Q: What is the starting design, and how does it sit on its target?

A: It is a 91-residue minibinder for the 50S ribosomal protein L7ae from Synergistales. All structures and outcomes here come from a structural model, so they are plausible predictions without experimental confirmation.

Target: MPLNELASNRRVVGVRQVSRKMRSGQLQKLFLARDAEEERVKELLEEAERQNLELEWCETMEMLGRACAISRKAAAAGLLREKWKNIE

Starting binder: HVKRKKLKIGKYNFELIVKGGKYYMRWEEDGEPILAELKTAKAFQANFISFLRNNGLLAKSVYDSTMSVWRELLSEKDFEEFRKRFLKALQ

This is the structural model for those sequences.
């Protein structure tokens, strides 16, 4: 299942929350729905390109909402970066 | 072969790490340590520069200290790309 990552507790959902985490450098991967209004996701796309951020498209907001395990549609979601990984 | 460098810009104390073909950027946000693991030199450069831009820290005043640190982290080829990208972002 290509959207399994969004079932984790490290996900955020919604354009506003995704934008906030992306601009603070906390977003590992961006997910966008193809049927979302261009104006709502335009800034996210531009910032993802500037960060060279991994992006995955989902066909519909309904599918993206389901992948996030919520009862409503989602235009955007993201996977948060880890906070405690050891680097030896 | 682990390269670790610290770089202070504004309120942020970055730790920049290159190990085993992977790139890491560590800092604190609201007292919480954040780790960005980046798979390519391009992503490493882009994430750092975008972070500075988004926090109002991308400035000529930090150029010399930034270049001093990044020169030691990257290959000659990747460092020249970083330098060009940084200068372009300053425009």
């Amino acid at each position: 299942m290509p959207l399994n990552e969004l079932a984790s507790n490290r996900r955020v959902v919604g354009v506003r929350q995704v934008s906030r985490k992306m601009r603070s450098g906390q977003l590992q991967k961006l997910f966008l729905a193809r049927d979302a209004e261009e104006e709502r996701v335009k800034e996210l796309l531009e910032e993802a390109e500037r960060q060279n951020l991994e992006l995955e498209w989902c066909e519909t907001m309904e599918m993206l909402g389901r992948a996030c395990a919520i009862s409503r549609k989602a235009a955007a979601a993201g996977l948060l970066r880890e906070k405690w990984k050891n680097i030896e | 072969h682990v390269k670790r460098k610290k770089l202070k810009i504004g309120k942020y104390n970055f730790e920049l790490i290159v190990k085993g073909g992977k790139y890491y950027m560590r800092w604190e946000e609201d007292g919480e340590p954040i780790l960005a693991e980046l798979k390519t030199a391009k992503a490493f450069q882009a994430n750092f520069i975008s972070f500075l831009r988004n926090n109002g820290l991308l400035a000529k005043s930090v150029y010399d200290s930034t270049m001093s640190v990044w020169r030691e982290l990257l290959s000659e080829k990747d460092f020249e790309e970083f330098r060009k990208r940084f200068l372009k972002a300053l425009q």

The binder's sheet meets the target's C-terminal loop, with binder Ile17, Tyr24 and Leu35 against target Ile87. The binder's first helix lies alongside target Arg50, Gln51 and Asn52, and its Asn54 hydrogen-bonds to target Arg23 and Glu47.

Q: What does A46M do in the first trial?

A: Predicted binding is unchanged, so the starting design stays the running best. Binder Ala46, in the first helix, rests on target Gln51. Methionine also reaches target Arg50 and Asn52, but the extra contact brings no advantage.

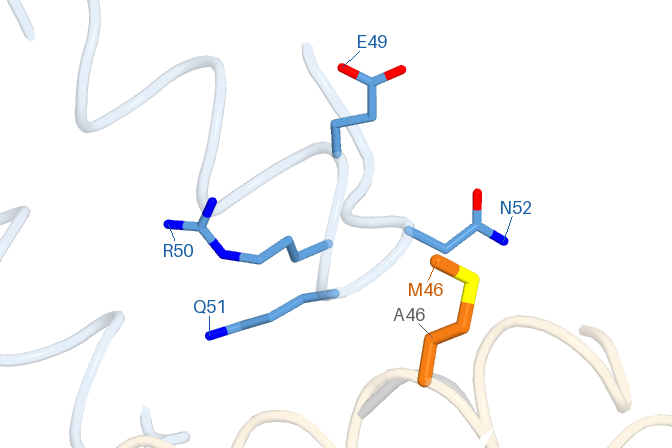
A46M beside target Arg50, Gln51 and Asn52, with the old side chain gray, the new one orange and target residues blue. Each close-up shows one of several predicted models, with close polar atoms joined by dashes; a bond that most other predictions lack is treated as absent in the text.

Q: What about L35Q with L38D?

A: The pair is predicted to be very harmful and is dropped. In the binder's fourth strand, Leu35 lies against target Lys85 and Ile87, while Leu38 only grazes target Arg81. The variant has no reliable placement. Making both leucines polar may remove hydrophobic packing or unsettle the strand.

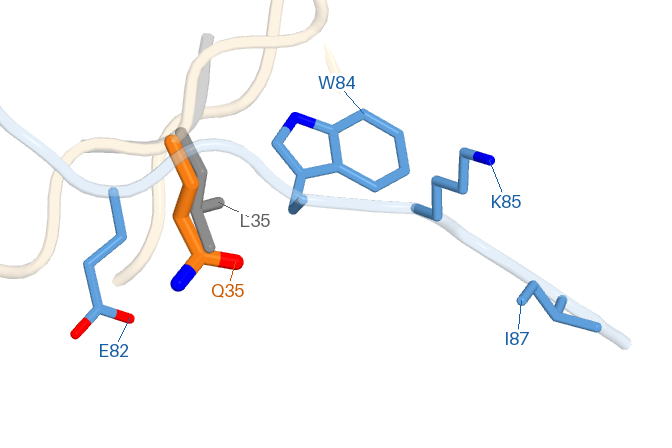
L35Q with target Glu82, Trp84, Lys85 and Ile87.

Q: How do K39E, A46L and S50T fare?

A: They rank lower and are not kept. Binder Leu46 still touches target Gln51, and Thr50 keeps serine's hydrogen bond to the backbone of target Arg50 while also meeting Gln51. Binder loop residue 39 loses only a faint contact with target Glu54. These contacts do not explain the decline.

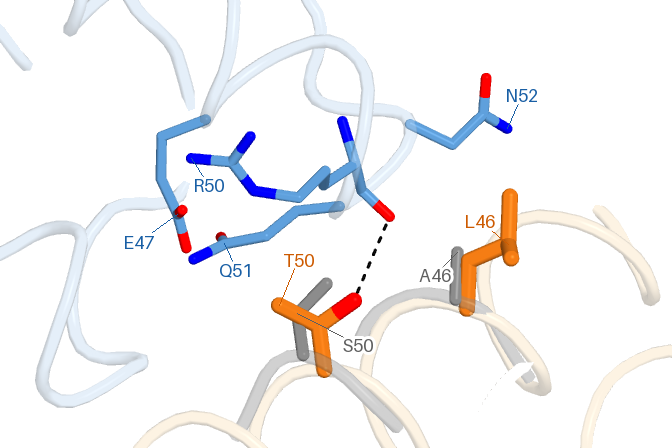
S50T and A46L near target Arg50, Gln51 and Asn52.

Q: And R4L, E37D and N54K together?

A: Predicted binding is greatly reduced, so the running best stands. No dependable complex emerges. The substitutions remove binder Arg4's hydrogen bond to the target Ile87 backbone, shorten Glu37 near target Arg81 and Lys85, and replace Asn54. Lysine there could be repelled by target Arg23, though its share of the loss is unknown.

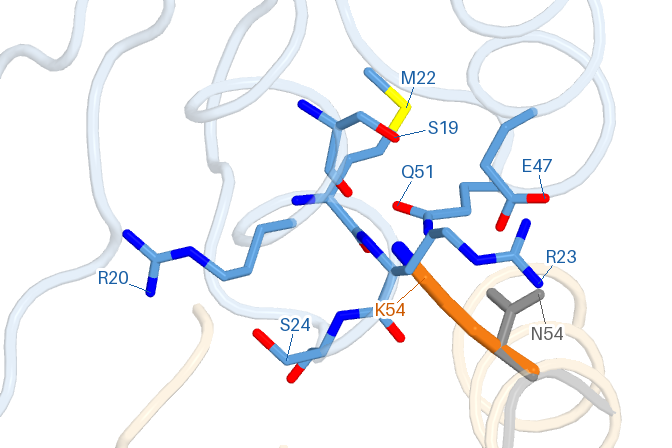
N54K, laid onto the earlier design's pose, near target Arg23 and Glu47.

Q: What comes of V2M, R4K and N47M?

A: This set ranks higher and becomes the running best. Binder Met2 gains contact with target Glu88. Lys4 lacks arginine's hydrogen bond to the target Ile87 backbone, but binder Lys19 now makes one. In the binder's helix, Met47 trades hydrogen bonds with target Gln51 and Arg81 for packing against Gly25 and Gln51, and Ser50 switches its bond to target Glu47. A flexible nonpolar side chain may suit position 47, but no substitution can be credited alone.

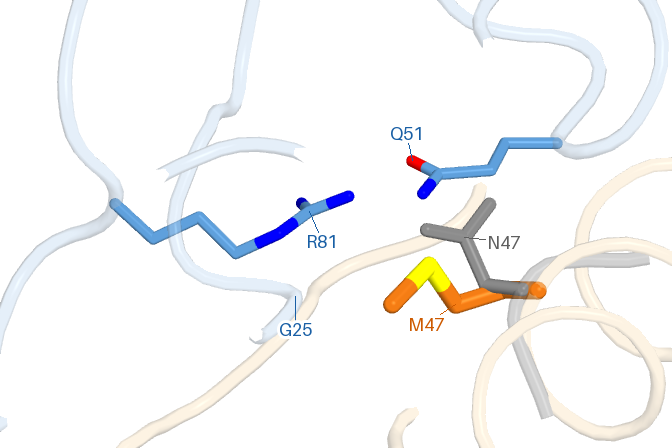
N47M among target Gly25, Gln51 and Arg81.

Q: Building on that, what do E32D and A46S do?

A: They are predicted to be harmless, without displacing the running best. Binder Asp32, in the fourth strand, forms a salt bridge with target Lys83, which glutamate hardly reached. Binder Ser46 meets target Gln51 as alanine did. An exposed salt bridge may add little because water competes for both charges.

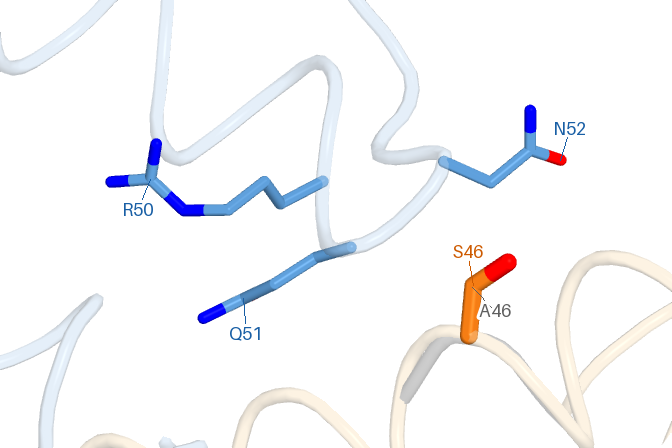
A46S beside target Arg50, Gln51 and Asn52.

Q: What about A46Q alone?

A: It is predicted to be harmful and is set aside. Binder Gln46 gives up alanine's packing on target Gln51 and only brushes Glu49, Arg50 and Asn52. Since methionine is tolerated, length alone is an unlikely cause; the lost Gln51 contact may matter more.

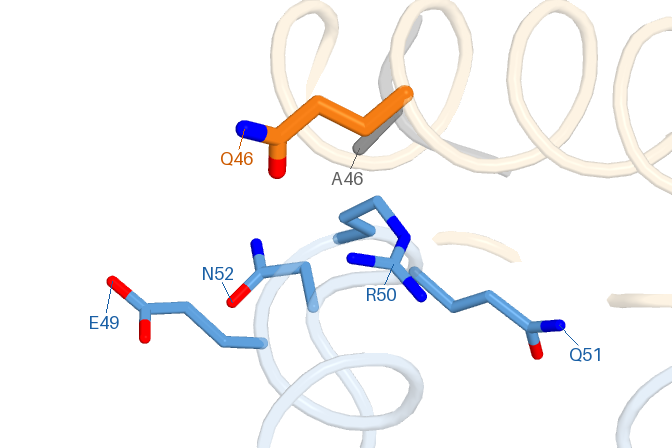
A46Q with target Glu49, Arg50, Gln51 and Asn52.

Q: How does the trial of L35E, N54Y and N55Q turn out?

A: It ranks far lower and is discarded. The model cannot place this binder with confidence. A charge replaces binder Leu35 beside hydrophobic target Ile87, and a bulky ring replaces Asn54, the partner of target Arg23 and Glu47. Either could be costly, whereas binder Asn55 had only marginal contact with Arg23.

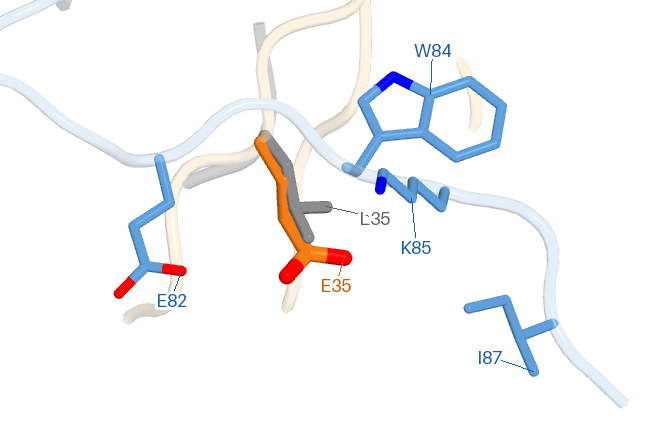
L35E with target Glu82, Trp84, Lys85 and Ile87.

Q: What does A43S do?

A: Predicted binding is improved, making this the running best. Binder Ala43, in the first helix, only skims target Gln51 and Asn52. Serine adds a hydroxyl that hydrogen-bonds to Asn52, and binder Lys42 settles against the same residue, although Met2 leaves target Glu88. The new bond, made with almost no added bulk, probably explains the gain.

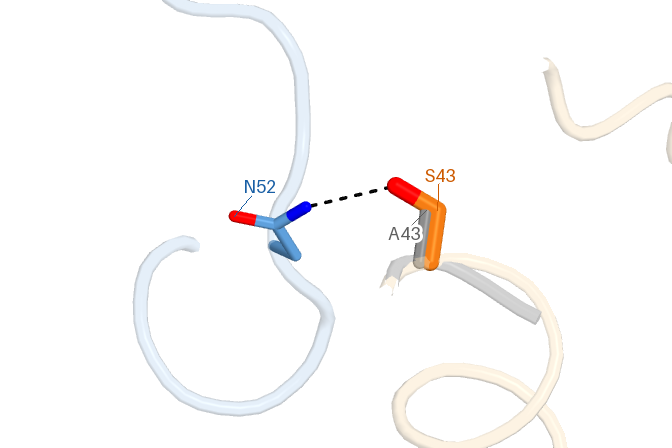
A43S next to target Asn52.

Q: What happens with Y24I, R26S and S50Q?

A: Together they are predicted to be very harmful and are not carried forward. In the binder's third strand, Ile24 still touches target Ile87, but Ser26 loses arginine's salt bridge with target Glu88. Binder Gln50 keeps the hydrogen bond to target Glu47 and adds packing. Binder Lys19 loses its bond to target Ile87, and Glu37 its salt bridge with target Lys85, suggesting a disturbed hold on the C-terminal loop.

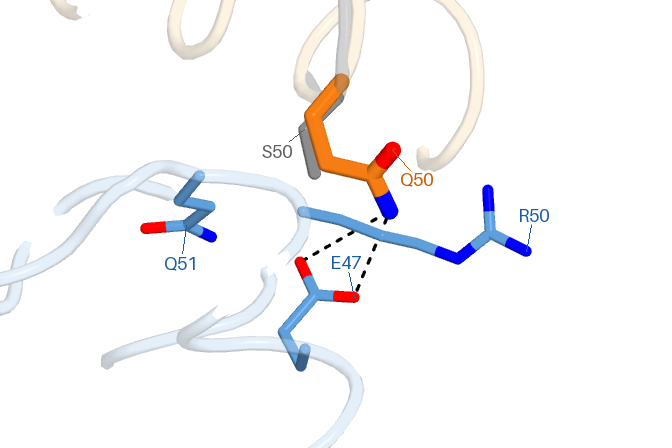
S50Q with target Glu47, Arg50 and Gln51.

Q: And I34P with L35I?

A: The pair ranks lower, leaving the running best in place. Binder Pro34 loses isoleucine's contact with target Gln26. Binder Ile35 keeps target Ile87, exchanges Lys85 for Lys83 and Trp84, and makes a backbone hydrogen bond with Glu82. Proline lacks a backbone NH and fits strands poorly, so it is a plausible but unproven culprit.

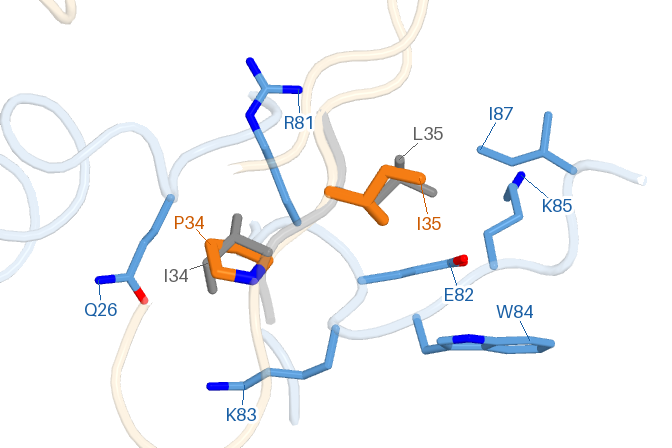
L35I and I34P near target Gln26, Glu82, Trp84 and Ile87.

Q: How do A46V and R53Q fare?

A: Predicted binding is sharply reduced, and neither is kept. Binder Val46 touches target Gln51 and Asn52, and Gln53 removes a positive charge close to target Arg50, which looks favorable on paper. However, binder Lys42 loses target Asn52, and Ser50 its hydrogen bond to target Glu47. Valine's branching may sit badly in the helix, or Arg53 may help despite its charge.

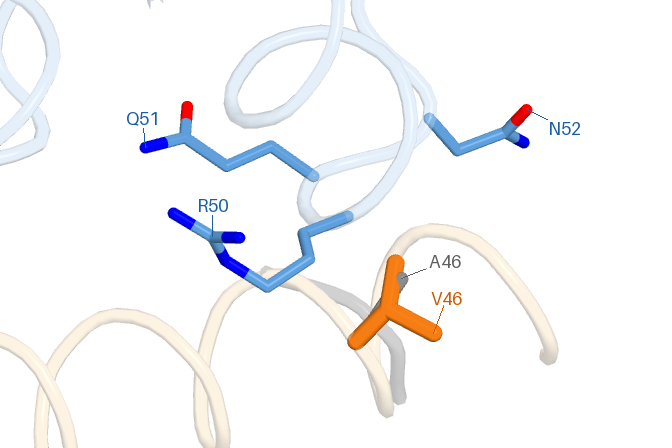
A46V beside target Arg50, Gln51 and Asn52.

Q: What is the effect of E29K with L35V?

A: Predicted binding is about unchanged, so the running best stays. Binder Lys29, in the third strand, rests on target Gln26, which glutamate scarcely touched. Binder Val35 gives up packing on target Lys85 and Ile87 but makes a backbone hydrogen bond with Glu82. Leucine's particular contacts therefore seem replaceable, at least in this pairing.

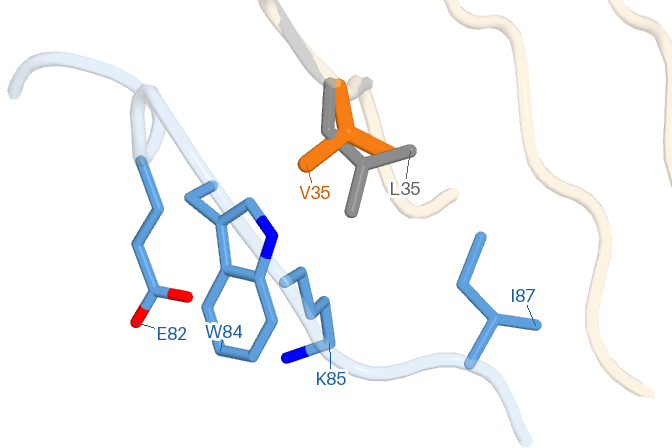
L35V with target Glu82, Trp84, Lys85 and Ile87.

Q: What about E29D with I34K?

A: They are predicted to be helpful and give the new running best. Binder Asp29 makes only slight contact with target Ser24. Binder Lys34 lies against target Gln26 as isoleucine did, and adds a hydrogen bond to it. Binder Leu35 also gains target Trp84, and Glu37 a backbone hydrogen bond to target Arg81. Lysine's carbon chain and polar tip seem to suit Gln26, though Asp29 may contribute.

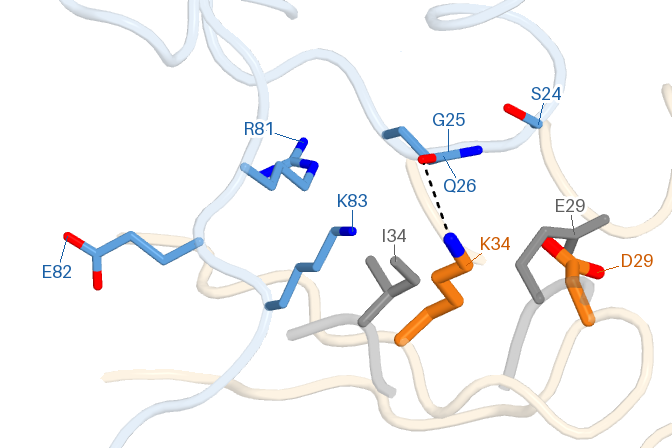
I34K and E29D near target Ser24, Gly25 and Gln26.

Q: How do I17V, L35E and M47F turn out?

A: They rank far lower and are dropped. No trustworthy bound arrangement appears. The substitutions shrink binder residue 17 beside target Ile87, charge residue 35 beside target Trp84 and Lys85, and put a rigid ring at 47 near target Gln51. Glu35 again accompanies a large loss, but again not alone.

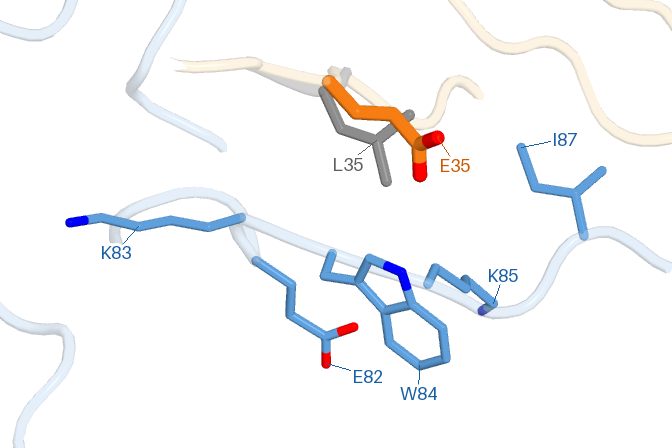
L35E, laid onto the earlier design's pose, near target Trp84, Lys85 and Ile87.

Q: And R26L by itself?

A: It is predicted to be very harmful, so arginine stays. In the running best, binder Arg26 only grazes target Lys85 and Ile87, yet with leucine the binder's placement becomes uncertain. Those faint contacts do not explain the loss. Arginine may support the sheet or attract target Glu88, its earlier salt-bridge partner, which would also fit the trial containing R26S.

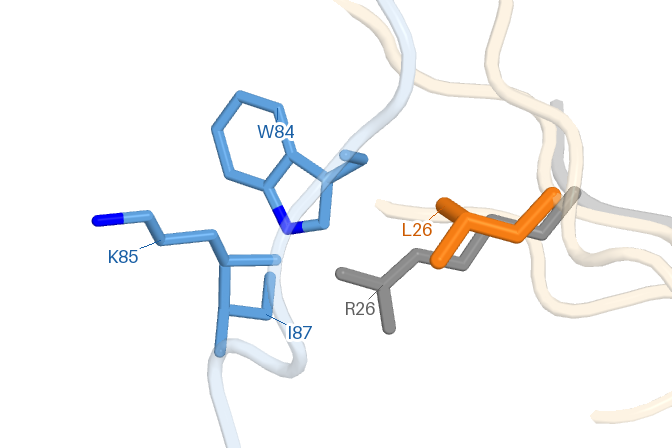
R26L with target Trp84, Lys85 and Ile87.

Q: What do K34Y, L35H and R53N do?

A: Predicted binding is much reduced, and the running best is retained. Binder Tyr34 touches target Gln26 without lysine's hydrogen bond, His35 keeps target Trp84 but swaps Lys85 for Glu82, and Asn53 leaves target Arg50. Binder Glu37 also loses its hold on target Arg81 and Lys85. Several losses coincide, so the cause cannot be singled out.

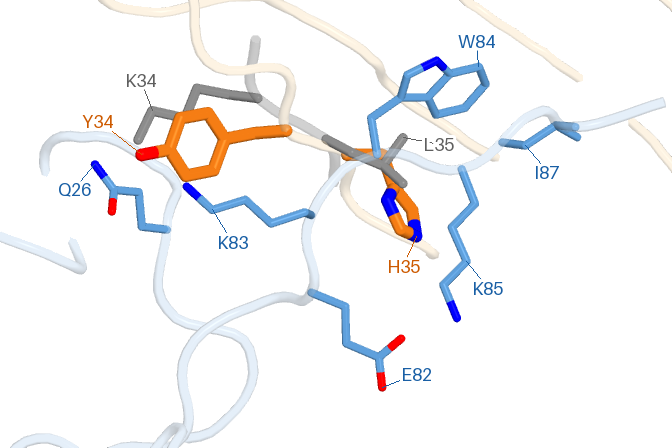
L35H and K34Y near target Gln26, Glu82, Trp84 and Lys85.

Q: Which design is best overall?

A: The one carrying V2M, R4K, E29D, I34K, A43S and N47M. It ranks far higher than the start, and its interface is predicted with confidence.

Final binder: HMKKKKLKIGKYNFELIVKGGKYYMRWEDDGEPKLAELKTAKSFQAMFISFLRNNGLLAKSVYDSTMSVWRELLSEKDFEEFRKRFLKALQ

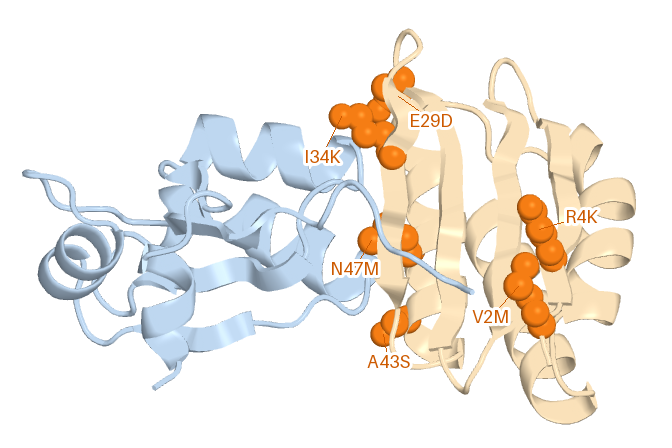
The final complex, with the target pale blue, the binder pale orange and side chains that differ from the start as orange spheres.

Q: What does this target want from a binder?

A: The predictions favor nonpolar packing along the target's C-terminal loop: binder Ile17 and Tyr24 against Ile87, and leucine, or perhaps valine, at 35 near Trp84 and Lys85. Around these, binder Lys19 bonds to the loop's backbone, Glu37 pairs with target Lys85, and Lys34 bonds to target Gln26.

On the binder's helix, they favor compact hydrogen-bonding side chains: Ser43 for target Asn52, Ser50 for target Glu47, and Asn54 for target Arg23 and Glu47. Binder Met47 and Ala46 cover target Gln51, with methionine or serine also tolerated at 46.

The clearest substitutions to avoid are R26L and A46Q, each predicted to be harmful alone. Polar residues at binder position 35, proline at 34, and replacing Arg53 or Asn54 also look unfavorable, though that evidence comes only from combined substitutions.